# Tuning a minibinder against a Paenibacillus DUF7669 protein

An arginine juts from a helix on this target, a DUF7669 domain-containing protein from Paenibacillus. A glutamate lies one turn away, so anything docking here has to accommodate both charges. Beyond them are small polar side chains, a valine and a loop bearing histidines.

The target sequence is: MKSTCRDELLHATRSIVKAKGENRFTPKEAVEYMQRNNTNYAESTIRTHIVSKCCANVNRHHVKVFNDYERIGDGYYKVINL

The starting design, a 94-residue minibinder, is: QSFKALDSGEPFLVTEKDRHEWYKILDKEKASEKVKSLVDDIVFAIMSNGGYVLPKESKKILKKADKLSKKDKKIFKKVQKAIDEAYEKWKKEQ

Predicted complex (target, then binder):
Amino acid sequence: MKSTCRDELLHATRSIVKAKGENRFTPKEAVEYMQRNNTNYAESTIRTHIVSKCCANVNRHHVKVFNDYERIGDGYYKVINL
Amino acid sequence: QSFKALDSGEPFLVTEKDRHEWYKILDKEKASEKVKSLVDDIVFAIMSNGGYVLPKESKKILKKADKLSKKDKKIFKKVQKAIDEAYEKWKKEQ
């Protein structure tokens, strides 16, 4: 079964926050992690997933939202379900 | 200086295609992380309140934009134009 951008991103962000020992990450960190691991997804796709599609703080009246991340300010996000 | 999409007082229902196109400009221009992060902030601000950007969020974004380097400001203006064009197109279709 092929993984989605959402699934690959969840693996990346969980790995990042575990390695840091703190539950927060930036879009840059996620992009860099996925690029190091030879992702087929463009940076634009990764950033739009973090900032909107998979961000719980985005108003549900926009495009469908997954509740993977929460924006906690200053360009930082946390992973809701570790 | 004017950023219609942030100051309109009207909802703007941005599409995934629009957002993707804005980031494509950043890639083409080889934008710095500061500009990319600023666009992340703009996308969140537009989408977090049903398309209506709160004045506090608009002011914070514009303050960050004012601190950009000369090169980054040129790139940001290109993205700002694309965002406002998407806003005007959306408004016209309503």

That arginine is the target's R47. At the outset, the binder's E33 and D40 form salt bridges with it and its Y23 lies against it, while the binder's F44 and M47 reach the target loop. All structures and effects of mutations described here come from computational prediction, not measurement. Each mutant is built on the running best and compared with it.

## E33→K

The E33→K mutant is set against the running best, and its predicted binding is far inferior. The binder's E33, on helix 3, pairs with the target's R47 and touches its K28, though it also sits near the target's E43. With lysine, the model cannot place the binder reliably. A positive charge beside two basic residues is the likely problem, and we keep E33.

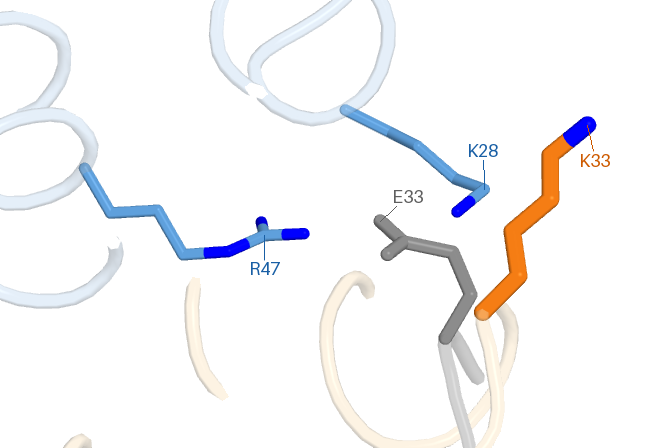
E33→K beside the target's K28 and R47, with the old side chain gray, the new one orange and target residues blue. Dashes in these pictures mark polar contacts in a single prediction; the text follows the consensus of the predictions, so the two can differ.

## F44→V

Following F44→V, the binder is predicted to bind more weakly. The binder's F44, also on helix 3, spreads across the target's C55, N57, V58 and R71, whereas valine reaches only the target's V51. The binder's R19 also loses its hydrogen bond to the target's S52, and its M47 loses its hold on the target's V58 and N59. The broad ring may help seat its neighbors, and it stays.

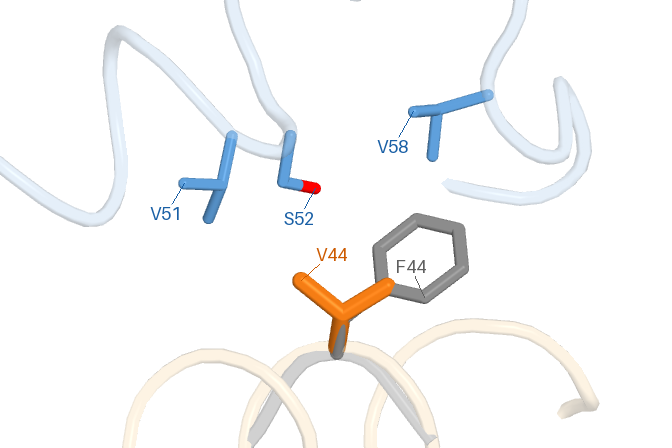
F44→V near the target's V51, S52 and V58, with the old binder laid onto the new pose.

## Y23→L + E33→Y

Here the binder carries Y23→L + E33→Y, and it falls far short of the running best in modelled binding. The binder's Y23, on helix 2, normally covers the target's S44, R47 and T48. This pair removes both that ring and the charge at binder position 33, and no dependable pose emerges. Either loss around R47 could be responsible, and neither mutation is kept.

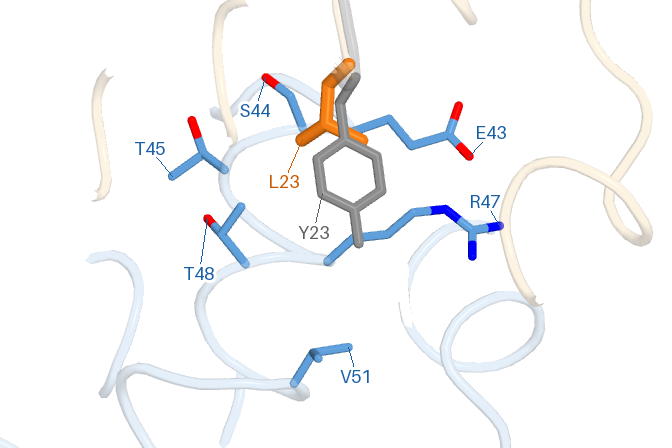
Y23→L among the target's E43, S44, T45, R47, T48 and V51, with the mutant laid onto the earlier design's pose.

## F44→E + I46→H

Introducing F44→E + I46→H sharply lowers predicted affinity. Glutamate puts a charge where the binder's ring covered a partly nonpolar patch, and histidine replaces an isoleucine that only grazes the target's H62. Burying an acid could be costly, but the pose is too uncertain to separate the effects. Both are dropped.

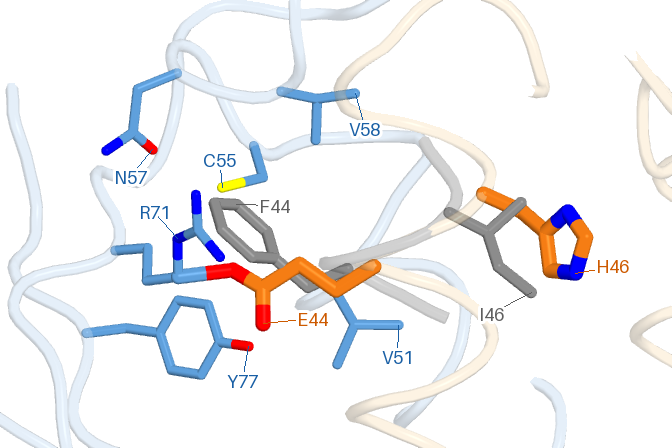
F44→E + I46→H with the target's V51, C55, N57, V58, R71 and Y77.

## E33→F + D41→R

Relative to the running best, E33→F + D41→R makes the predicted interaction much weaker. Each replaces a binder acid paired with a target arginine: E33 with R47, and D41 with R71. The new arginine would also face a like charge. The model finds no convincing placement, plausibly because those pairings are gone, and both acids stay.

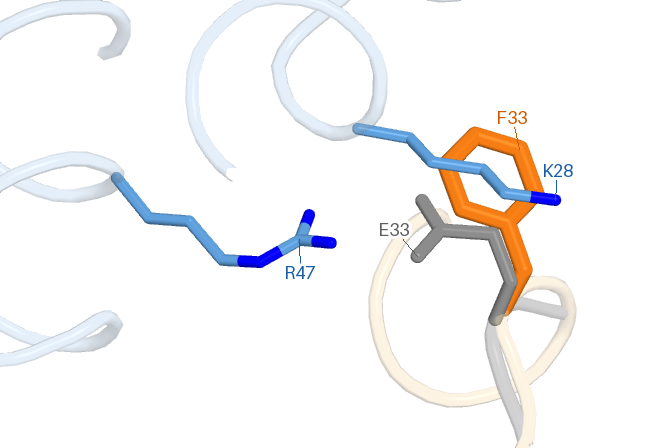
E33→F near the target's K28 and R47, with the mutant laid onto the earlier design's pose.

## D41→E

The D41→E mutant is essentially indistinguishable from the running best in predicted binding. The binder's longer glutamate merely brushes the target's R71, where aspartate made a salt bridge. That particular bridge therefore seems dispensable, at least while the position remains acidic. We continue with D41.

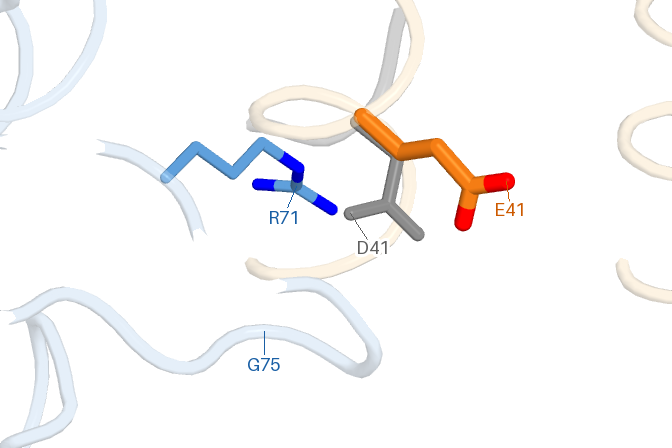
D41→E beside the target's R71 and G75.

## E33→N + F44→L

Following E33→N + F44→L, the binder is expected to bind far more weakly. Asparagine is polar but offers the target's R47 no charge, and leucine is hydrophobic but lacks the flat face presented to the target's C55 and N57. With no trustworthy pose, we cannot apportion the loss, and the pair is discarded.

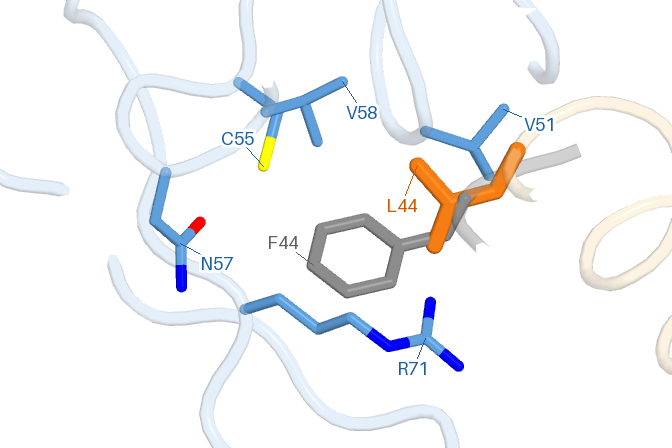
F44→L with the target's V51, C55, N57, V58 and R71.

## F44→M + K60→E

With F44→M + K60→E, the binder underperforms the running best in predicted binding, and its position on the target becomes uncertain. The binder's K60, on helix 4, has no consistent target contact. Suspicion thus falls on trading a rigid ring for flexible methionine, although the charge reversal could act indirectly. Neither goes forward.

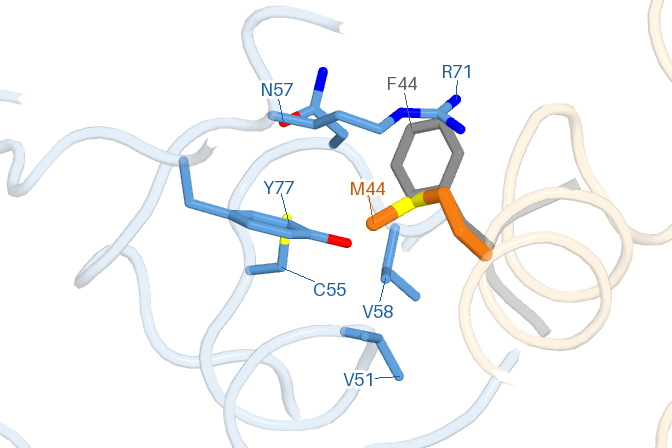
F44→M with the target's V51, C55, N57, V58, R71 and Y77.

## D27→M

Introducing D27→M raises predicted affinity. The binder's D27, on helix 2, holds a negative charge close to the target's E43. Methionine is neutral and rests against that same glutamate, so it probably exchanges repulsion for useful packing. This mutant becomes the running best.

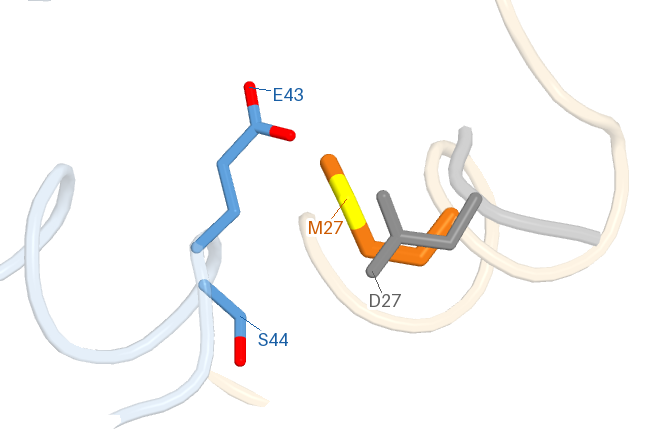
D27→M beside the target's E43 and S44.

## Y52→E + E57→N

Relative to the running best, Y52→E + E57→N makes the modelled interaction stronger. Neither binder position, 52 in a loop or 57 on helix 4, stays in touch with the target before or after. Elsewhere, the binder's D40 now meets the target's P27, and its M47 meets the target's V63. A subtle repositioning is possible, but direct contacts do not explain the gain. Both mutations are carried forward.

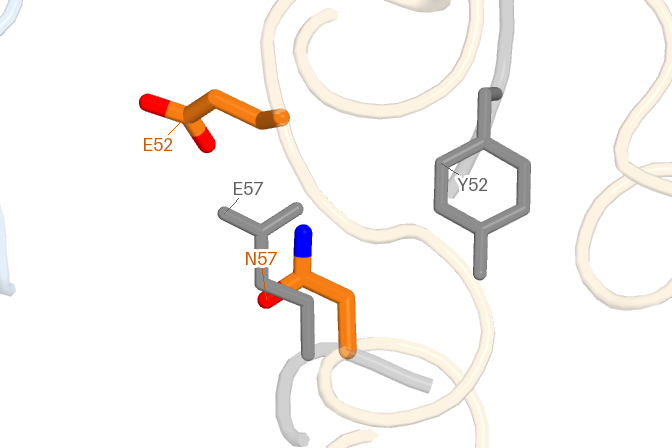
Y52→E + E57→N with the old binder laid onto the new pose and no target residue close enough to draw.

## L13→E + V14→P

Set against the running best, the L13→E + V14→P mutant shows superior predicted binding. In the binder's loop before helix 2, L13 simply leans on the target's H62. Glutamate hydrogen-bonds to that histidine's side chain and backbone, and also lies against the target's R60 and V63. The backbones of the binder's F12 and I46 gain hydrogen bonds to R60 too.

A polar side chain seems well matched to this polar loop. The binder's P14 makes no lasting target contact but may stiffen the chain, so the credit belongs to the pair, and both join the running best.

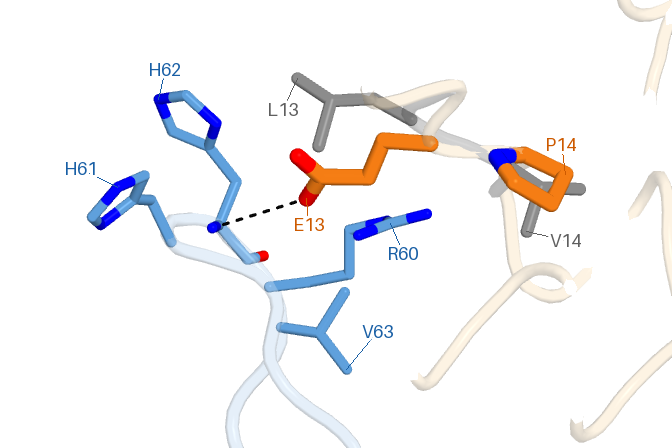
L13→E + V14→P beside the target's R60, H61, H62 and V63.

## E13→D + S48→Y

Following E13→D + S48→Y, the binder is predicted to bind more weakly. The binder's D13 gains a salt bridge with the target's R60 and still hydrogen-bonds to the H62 side chain, but loses the H62 backbone and V63. At the end of binder helix 3, tyrosine leans on the target's N57, which serine only skimmed. Shorter reach or added bulk could be at fault, and both mutations are left behind.

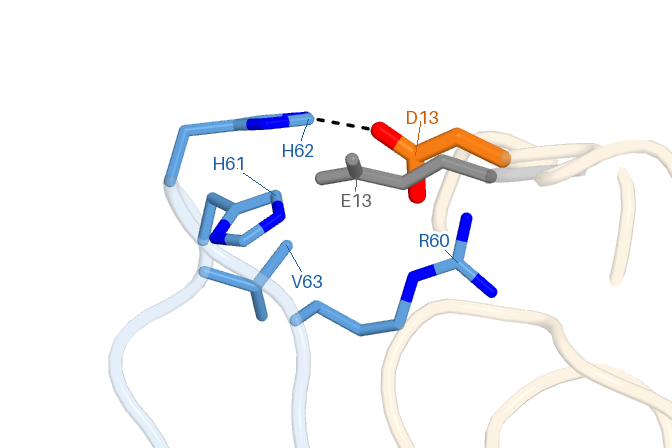
E13→D beside the target's R60, H61, H62 and V63.

## F44→Y

Carrying F44→Y, the binder roughly matches the running best in computed binding. Tyrosine covers the target's C55, N57 and R71, just as phenylalanine now does. The backbone of the binder's P11 gains a hydrogen bond to the target's R60, while its E13 slips off the target's V63. The ring appears to be what counts, with the hydroxyl tolerated. F44 remains.

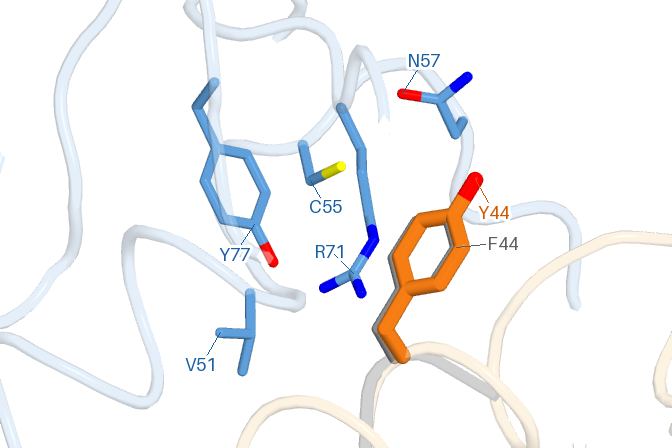
F44→Y with the target's V51, C55, N57, R71 and Y77.

## E13→Y + Y23→Q

Introducing E13→Y + Y23→Q greatly lowers predicted affinity. The binder's Y13 lies along the target's N59, R60 and H61 without the hydrogen bonds to H62. Its Q23 touches the target's S44 but leaves R47 and T48 behind. The salt bridge from the binder's E16 to the target's K53 also disappears, among other shifts. Disturbing separate parts of the interface together probably explains the drop, and neither mutation is retained.

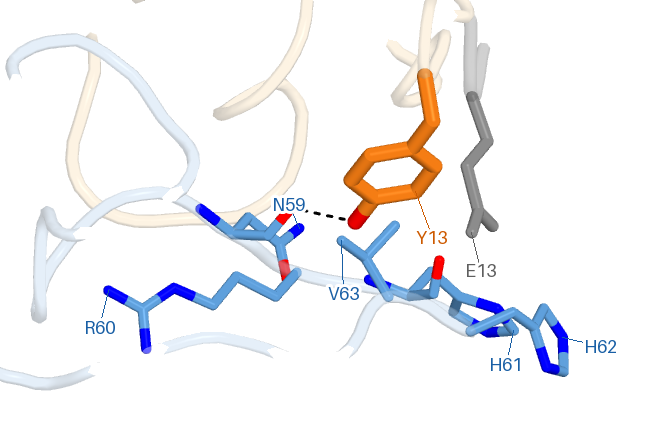
E13→Y near the target's N59, R60, H61, H62 and V63.

## P11→K + E16→K

Relative to the running best, P11→K + E16→K makes the predicted interaction weaker. Binder position 11 only grazes the target's R60 either way, but lysine at position 16 gives up the salt bridge to the target's K53. The binder's E13 and R19 also lose hydrogen bonds, to the target's H62 backbone and S52 respectively. Added positive charge likely suits this basic surface poorly, and the running best stands.

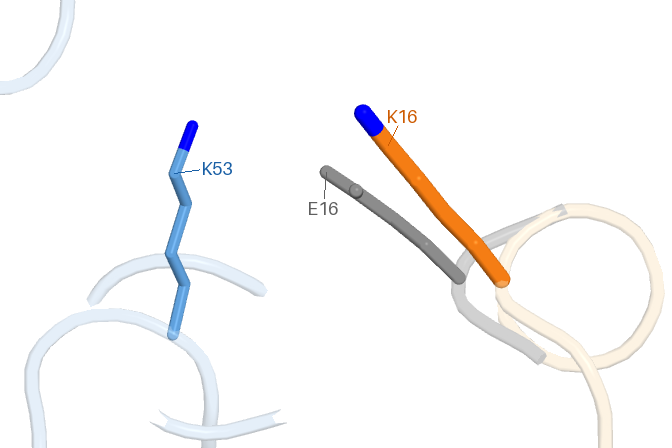
E16→K beside the target's K53.

## Y23→Q + M27→K

The Y23→Q + M27→K mutant is far inferior to the running best in predicted binding. The binder's Q23 again reaches only the target's S44. Its K27 might seem a natural partner for the target's E43, yet it forms no stable contact where methionine did. The binder's E16 also parts from the target's K53. Lost packing along helix 2 is a plausible cause, and we keep Y23 and M27.

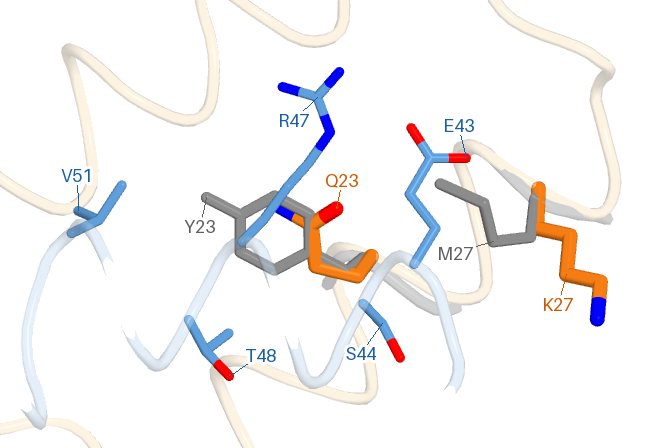
Y23→Q + M27→K with the target's E43, S44, R47, T48 and V51.

## R19→Y + D40→N

Following R19→Y + D40→N, the binder is expected to bind much more weakly. At binder position 19, a hydrogen bond to the target's S52 gives way to contact with its V63. The binder's N40 still touches the target's V51, but loses P27 and the salt bridge to R47. Asparagine is about the size of aspartate, which points to charge as a factor, though the tyrosine may contribute. Both are set aside.

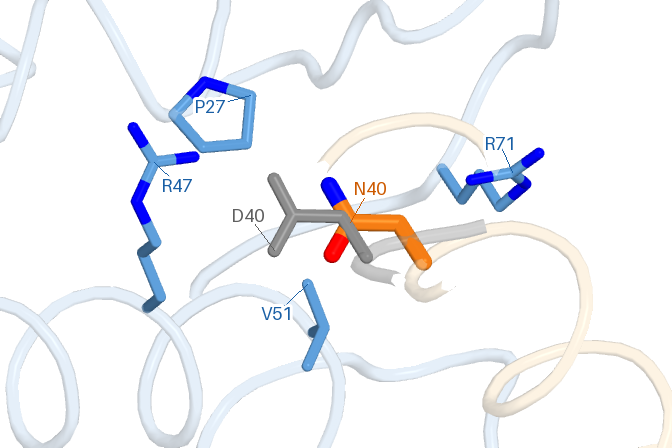
D40→N with the target's P27, R47, V51 and R71.

## What this target wants

The best design overall carries L13→E + V14→P + D27→M + Y52→E + E57→N. It has a confidently modelled interface and is predicted to bind far better than the starting design.

Its sequence is: QSFKALDSGEPFEPTEKDRHEWYKILMKEKASEKVKSLVDDIVFAIMSNGGEVLPKNSKKILKKADKLSKKDKKIFKKVQKAIDEAYEKWKKEQ

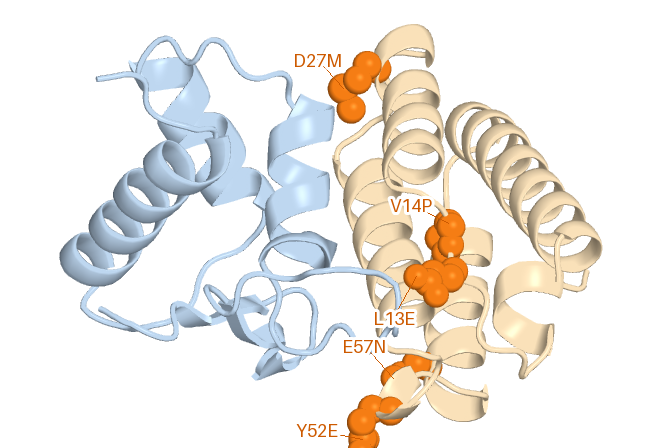
The final complex, with the target pale blue, the binder pale orange and side chains that differ from the start as orange spheres.

The predictions favor acids facing the target's basic residues. The clearest case is the binder's E33 beside the target's R47, with paired mutations suggesting similar roles for D40 at R47 and E16 at the target's K53. Binder position 41 accepts either acid. Near the target's E43, neutral methionine at binder position 27 is preferred to aspartate.

They also favor aromatic rings: phenylalanine or tyrosine at binder position 44, over the target's C55, N57 and R71, and probably tyrosine at position 23, over its S44, R47 and T48, although that one is only ever changed in pairs. At the target's R60 to V63 loop, the preferred arrangement is glutamate at binder position 13 followed by proline. The binder's R19 and M47 complete the modelled interface, hydrogen-bonding to the target's S52 and the N59 backbone respectively.

The changes to avoid, on these predictions, are removing or reversing the negative charges around the target's R47, adding lysine opposite its basic patches, and replacing either ring with a nonaromatic side chain.